Designing a minibinder against a DNA-directed RNA polymerase subunit

The target is a DNA-directed RNA polymerase subunit from Eumetazoa, or possibly one domain of it.

Target sequence: MFYHISLEHEILLHPRYFGPNLLNTVKQKLFTEVEGTCTGKYGFVIAVTTIDNIGAGVIQPGRGFVLYPVKYKAIVFRPFKGEVVDAVVTQVNKVGLFTEIGPMSCFISRHFISYVVFFENSNPPCYKTVDEDIVIQQDDEIRLKIVGTRVDKNDIFAIGSLMDDYLGLVS

Starting binder sequence: MRRFIYNKFKQRKERQQKIIKKLSERLDEFLDEFDDDDEDDDEIIIRILLAILDVIIEISDDEEDEQ

Co-folded model of the target and the binder:
Amino acid sequence: MFYHISLEHEILLHPRYFGPNLLNTVKQKLFTEVEGTCTGKYGFVIAVTTIDNIGAGVIQPGRGFVLYPVKYKAIVFRPFKGEVVDAVVTQVNKVGLFTEIGPMSCFISRHFISYVVFFENSNPPCYKTVDEDIVIQQDDEIRLKIVGTRVDKNDIFAIGSLMDDYLGLVS
Amino acid sequence: MRRFIYNKFKQRKERQQKIIKKLSERLDEFLDEFDDDDEDDDEIIIRILLAILDVIIEISDDEEDEQ
């Protein structure tokens, strides 16, 4: 789920930023360009931890921009199928449960909640057993298993299941 | 940490809410097919992932038209 990995990023620097603080400018530009971004290859970049190397600048064709290759380490968030995680229910409706796991949304189809719960369109809406021993509604914390993932340029989305013995409401 | 990263997460939450709304509409169209006799979890997962892709493409196209 959370990983500390080595990454590379190229920083394009306009000549107006050349000066005694060039190194600090490259560092700040790296942080703003990579932190909080999402890629299908690495998932979601949470925080840069170290800058390992700022390579020699490569002058670009045209006027004066310089490309700096930067090697760094970051903590990334990347979901994998089969992971068991705790999530917060953000929305309940007739199709299932929408939840959040950090920066990622996770959907649980009503088919993956439990054989014995039913959707009740109340205020707030919920999934519950007939005897109300179990009630799942907005703001509840649940333990789910990731059964599908989608990670691309701007979005992380997963599909979860509560259908194993130790999944569901966290007491 | 609460400054620019918080704003990026907030913008992501707003986009995720749009995705959730459209996804709920799309899923309502077909999830009833799996209520009874079809219990192939892999088929359900694949259909949901495809619906998610369609919604993401639709929202990305709308954002480009609004920019």

Every structure and every effect on binding described here is a computational prediction, not a measurement.

Does mutating the binder's Gln16 to Thr, Asp32 to Tyr and Phe34 to Leu reduce its affinity for the target? Yes, it is predicted to. All three sit on the binder's first helix. Gln16 gives up a hydrogen bond to the backbone of target Pro103, uncharged Tyr32 cannot keep the salt bridge to target Arg110, and Leu34 only grazes target His111, where the phenylalanine rests. Any of these could contribute, and the starting design remains the current lead.

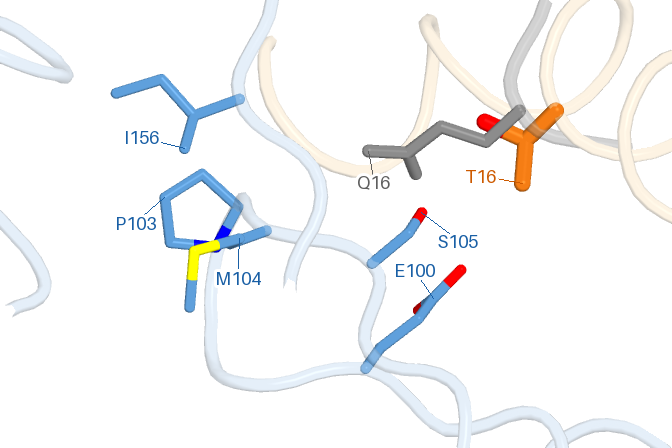
Gln16 to Thr near target Pro103, Met104 and Ser105, with the old side chain in gray, the new one in orange and target residues in blue. Dashes in these pictures mark polar contacts in a single prediction; the text follows the consensus of the predictions, so the two can differ.

Is the combination of Ile20 to Thr, Leu27 to Gly and Phe34 to Val a gain, a loss or a wash? A predicted loss. On the first helix, Thr20 still meets target Phe98 and Val34 still meets target His111. Gly27, however, gives up leucine's packing against target Val95 and Phe107. Glycine also tends to destabilize helices, making it a plausible cause, though it is not tested alone.

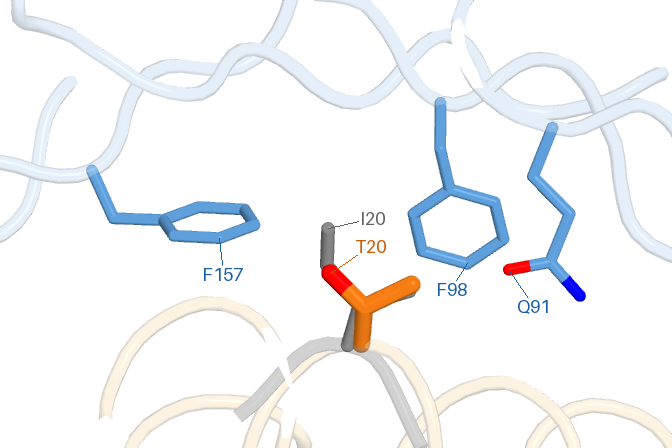
Ile20 to Thr, with target Gln91, Phe98 and Phe157.

Does the design with Arg15 to Gln, Phe34 to Ile and Leu53 to Met improve binding? No, the prediction is a large regression. Neutral Gln15 loses arginine's salt bridge to target Asp155 and finds no lasting partner. Ile34 stays against target His111, and Met53, on the second helix, stays against target Arg150. The lost charge is a suspect, but these contacts do not fully explain so large a drop.

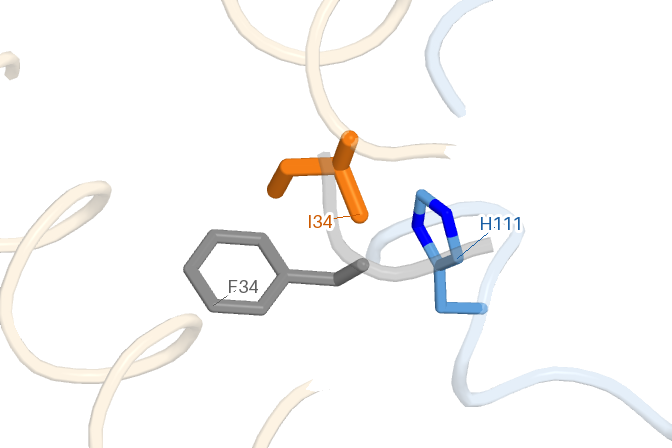
Phe34 to Ile beside target His111.

Which word fits binding after Ile44 to Gln, stronger or weaker? Weaker, as modelled. Ile44, on the binder's second helix, nestles against His111 and Phe112 in a target loop. Glutamine holds neither, the binder shifts its position, and its Asp41 also leaves target Phe112. These rings appear to need a nonpolar partner.

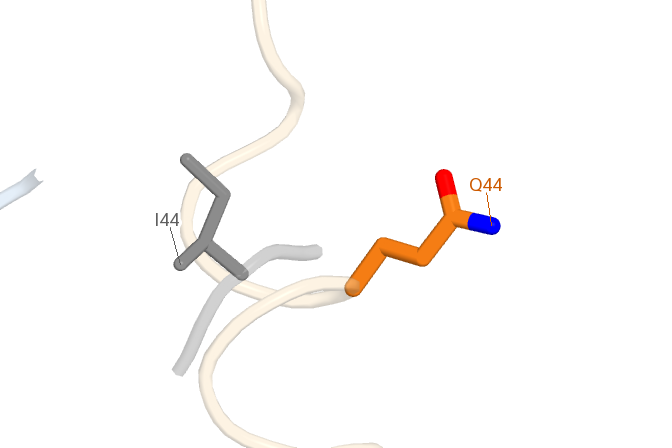
Ile44 to Gln, with the old binder laid onto the new pose and no target residue close enough to draw.

Is Leu53 to Gln better than, worse than or the same as the current lead? About the same in predicted binding, so it is not kept. Glutamine lies against target Arg150 as leucine does. An arginine offers both a hydrocarbon stem and a polar tip, which may explain why either neighbor serves.

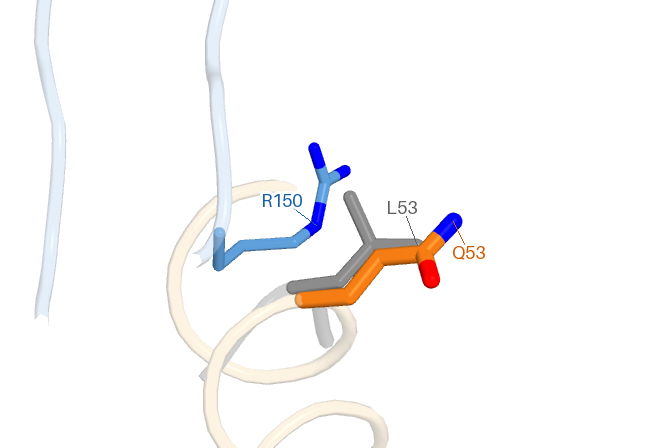
Leu53 to Gln beside target Arg150.

Does Arg15 to Glu reduce the binder's affinity? Yes, computed affinity falls. The salt bridge from this position to target Asp155 disappears, and the glutamate makes no stable contact, although binder Arg12 now pairs with that aspartate. A negative charge probably suits this acidic spot poorly. With the earlier glutamine design, this suggests that position 15 benefits from a positive charge.

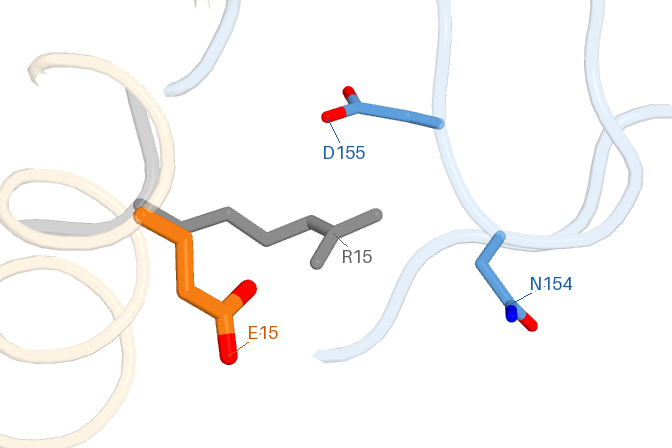
Arg15 to Glu, with target Asn154 and Asp155.

Do Ile5 to Lys, Leu23 to Met and Leu27 to Met add up to a gain, a loss or a wash? A loss, the prediction says. Along the first helix, Lys5 drops isoleucine's contact with target Glu35, despite its opposite charge. Met23 trades target Phe157 for Phe98 and Phe107, while Met27 keeps target Val95 and Phe107. Flexible methionines may cost more to hold in place than leucines, but the three effects cannot be separated.

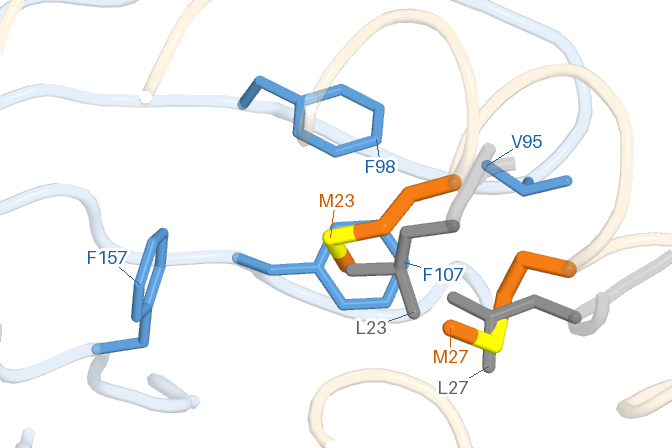
Leu27 to Met and Leu23 to Met among target Val95, Phe98, Phe107 and Phe157.

Is Leu53 to Thr an improvement? No, predicted binding is about level, and the leucine stays. Threonine keeps the contact with target Arg150 and adds a hydrogen bond to it. A bond to a charged group often just replaces one with water, which may be why it brings no clear benefit.

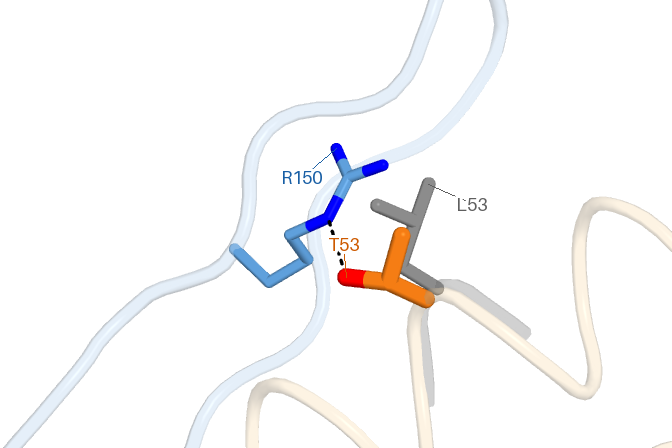
Leu53 to Thr beside target Arg150.

Is binding stronger or weaker with Ile44 to His? Weaker, by the prediction. Like glutamine, histidine fails to hold target His111 and Phe112, the binder moves, and its Asp41 loses target Phe112. A polar ring seems no substitute for isoleucine's compact, nonpolar shape.

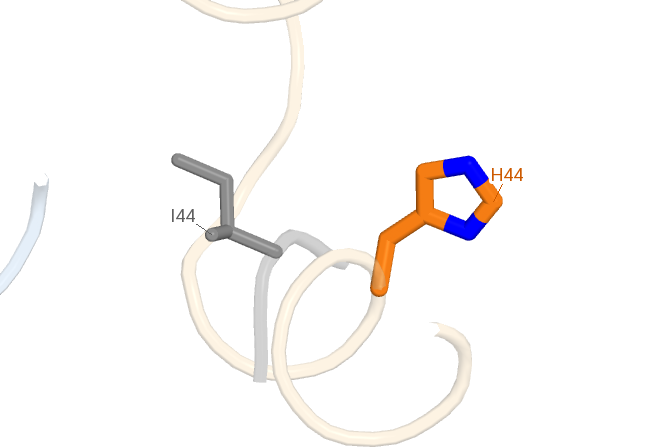
Ile44 to His, with the old binder laid onto the new pose and no target residue near enough to show.

Is the design with Asp32 to Glu, Ile44 to Asn and Leu53 to Val better, worse or the same against the current lead? Much worse in predicted binding. Glu32 keeps the charge but loses the salt bridge to target Arg110. Asn44 loses target His111 and Phe112, and Val53 meets target Phe157 instead of Arg150. The earlier polar replacements make position 44 a likely contributor, though the other mutations may deepen the loss.

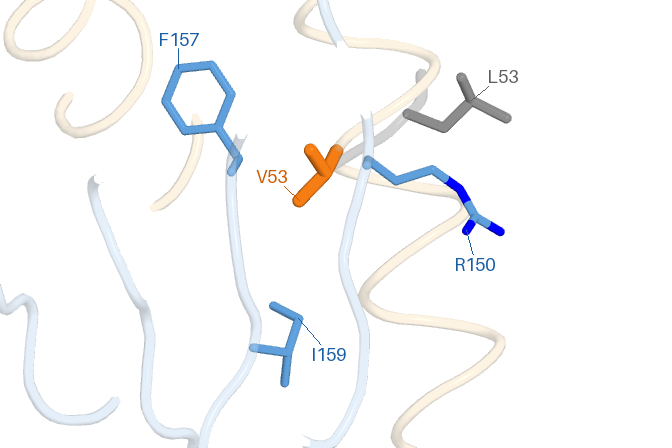
Leu53 to Val with target Arg150, Phe157 and Ile159, the old binder laid onto the new pose.

Does Ile52 to Leu reduce the binder's affinity? No, it raises the predicted affinity, and this design becomes the current lead. On the second helix, Leu52 keeps isoleucine's contact with target Phe157 and also reaches target Arg150. Leucine branches farther from the backbone and favors helices, so it may fit better over these target strands. Elsewhere, binder Arg15 switches its salt bridge from target Asp155 to Asp152, and binder Gln16 moves its hydrogen bond from target Pro103 to Ser105. Both shifts also appear in designs predicted to be weaker, so they are unlikely to explain the gain alone.

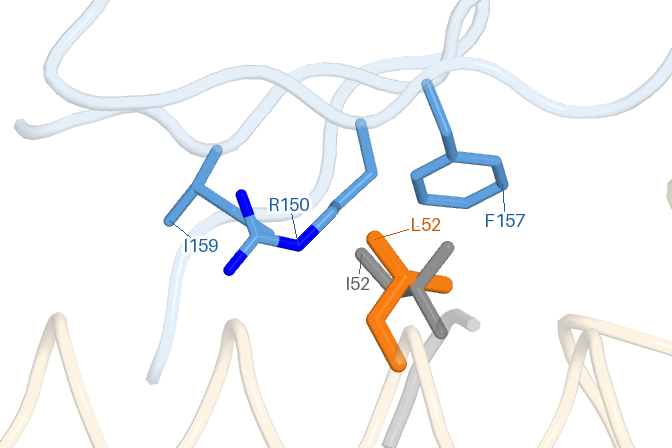
Ile52 to Leu, with target Arg150, Phe157 and Ile159.

Is Lys8 to Arg a gain, a loss or a wash? A predicted wash, and it is not carried forward. Early in the first helix, both side chains hydrogen bond to the backbone of target Thr32 and Glu35 and lie against target Gly36 and Thr37. Either long, positive donor appears able to do this job.

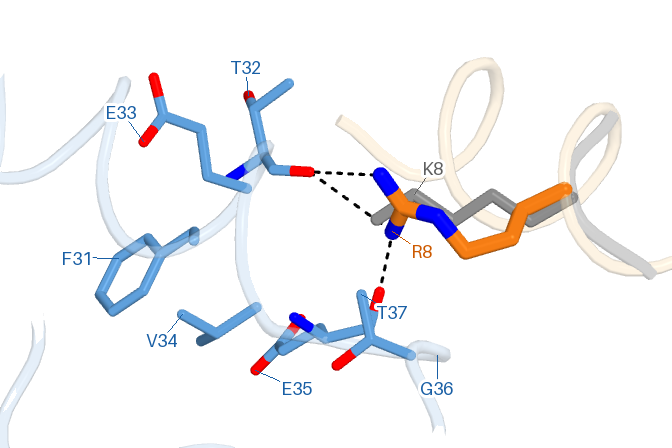
Lys8 to Arg beside the target stretch from Phe31 to Thr37.

Do Gln16 to Arg, Ser24 to Thr and Glu39 to Val together improve binding? Yes, a predicted improvement, and all three enter the current lead. Where Gln16 hydrogen bonds to target Ser105 and Asp155, Arg16 forms a salt bridge with Asp155, bonds to Ser105 and the Pro103 backbone, and lies along Phe157. Its length and charge seem well matched to this mixed surface. Thr24 keeps serine's hydrogen bond to target Asn93 and, with its added methyl group, touches target Val95. Position 39, in the loop between the binder's helices, has no lasting contact before or after. The gain comes despite binder Lys13 losing its salt bridge to target Glu100, and no single mutation can be given the credit.

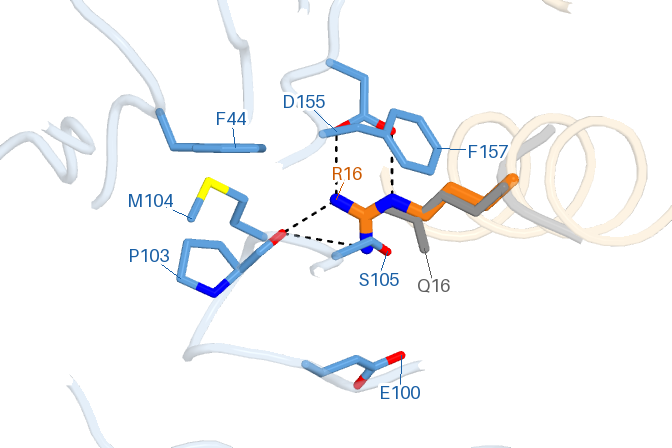
Gln16 to Arg, with target Pro103, Ser105, Asp155 and Phe157.

Is binding stronger or weaker with Lys8 to Arg, Leu31 to Asp and Ile56 to Met? Neither, as it is computed to be about equal, and the current lead stands. Arg8 again mirrors lysine. Asp31 abandons leucine's contacts with target Val95 and His111 for a salt bridge to target Arg110, while binder Asp32 loses its own bridge to that arginine. Met56, on the second helix, keeps target Asp152 and adds Arg150. Gains and losses may be cancelling out.

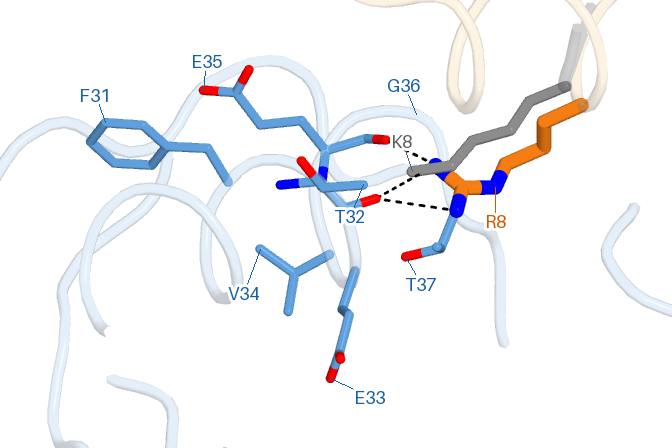
Lys8 to Arg, with target Thr32, Glu35, Gly36 and Thr37.

How does the design with Arg12 to Leu, Leu31 to Asn and Leu50 to Tyr compare with the current lead: better, worse or the same? Worse, as predicted. Leu12 still touches target Asp155, but loses target Phe44 and cannot make arginine's hydrogen bonds to the backbone of target Gly36 and Asn154. Asn31 sits against target Arg110 and His111 but leaves Val95, and binder Asp32 again loses its salt bridge. Position 50 only brushes target Arg150 either way. The missing arginine is a reasonable suspect, though it is not isolated.

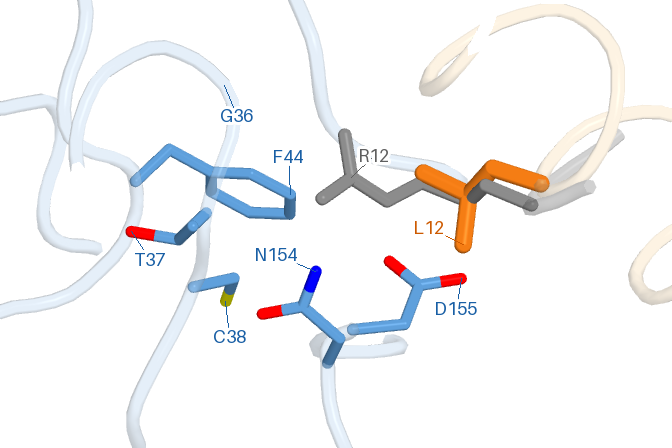
Arg12 to Leu, with target Gly36, Phe44, Asn154 and Asp155.

Do Ile48 to Met, Leu49 to Phe and Leu53 to Phe reduce the binder's affinity? Yes, the predicted drop is large. On the second helix, Met48 keeps target Phe107 and Ile159 and adds Ser109 and Phe112. Phe49 keeps target Gly148, Arg150 and Ile159 and adds Thr149, but its backbone no longer hydrogen bonds to Arg150. Position 53 now hardly reaches that arginine with either side chain. Meanwhile binder Leu52 comes away from target Phe157, suggesting that the combined bulk stops the helix from seating closely, even as it touches more residues.

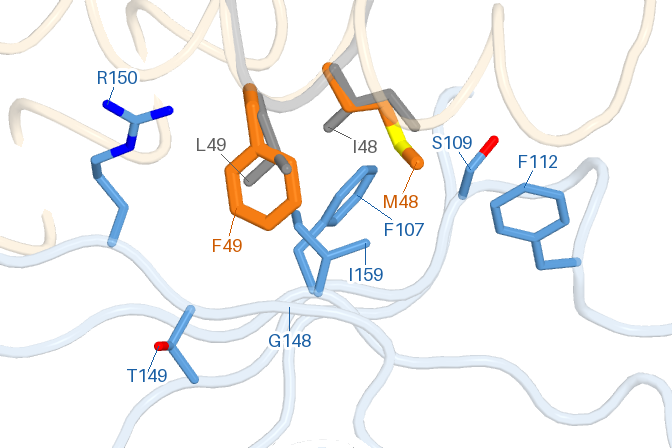
Leu49 to Phe and Ile48 to Met, with target Phe107, Phe112, Gly148, Arg150 and Ile159.

Is Ile45 to Leu a gain, a loss or a wash? A wash in the prediction, so the isoleucine stays. Leu45, on the second helix, keeps target Phe112 and Val147 and also reaches Ile159. This nonpolar patch seems to accept either shape, unlike position 52, where the same swap helps.

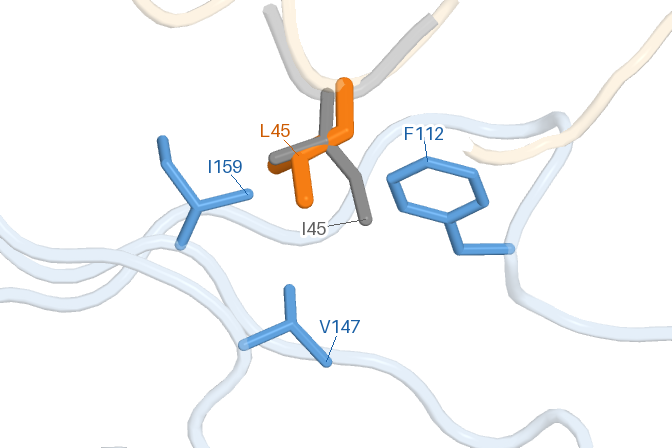
Ile45 to Leu, with target Phe112, Val147 and Ile159.

The best design overall carries Gln16 to Arg, Ser24 to Thr, Glu39 to Val and Ile52 to Leu. It is predicted to bind far better than the starting design, and its interface is modelled with confidence.

Final binder sequence: MRRFIYNKFKQRKERRQKIIKKLTERLDEFLDEFDDDDVDDDEIIIRILLALLDVIIEISDDEEDEQ

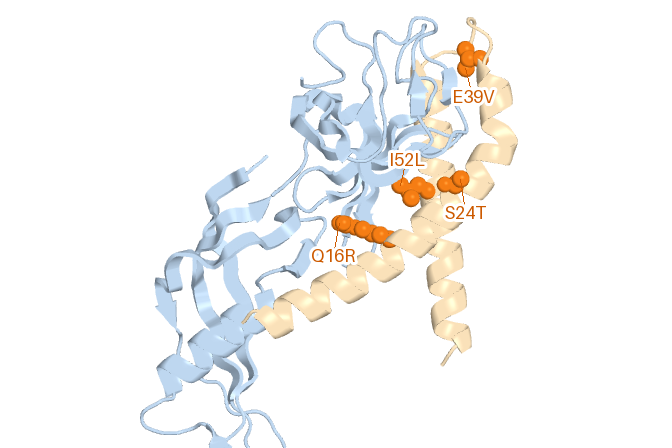
The whole final complex, with the target in pale blue, the binder in pale orange and the side chains that differ from the start as orange spheres.

Against this target, the predictions favor a core of medium-sized aliphatic side chains. Binder Ile19, Ile20, Leu23, Leu27, Ile48, Leu49 and Leu52 cover the surface formed by target Val95, Phe98, Phe107, Phe157 and Ile159, while binder Ile44 holds target His111 and Phe112. The clearest evidence, from single mutations, supports leucine at 52, isoleucine at 44 and arginine at 15.

Around that core, the predictions favor binder arginines at 12, 15 and 16, near target Asp152, Asp155 and exposed backbone, with a small hydroxyl-bearing residue at 24 for target Asn93. Binder aspartates at 28, 32 and 35 pair with target Lys94 and Arg110. There is latitude for lysine or arginine at binder position 8, isoleucine or leucine at 45, and leucine, glutamine or threonine at 53. The predictions argue against polar residues at 44 and a negative charge at 15 and, less certainly because other mutations come with them, against glycine at 27, losing the arginine at 12, replacing Phe34 and adding bulk at 48, 49 and 53 together.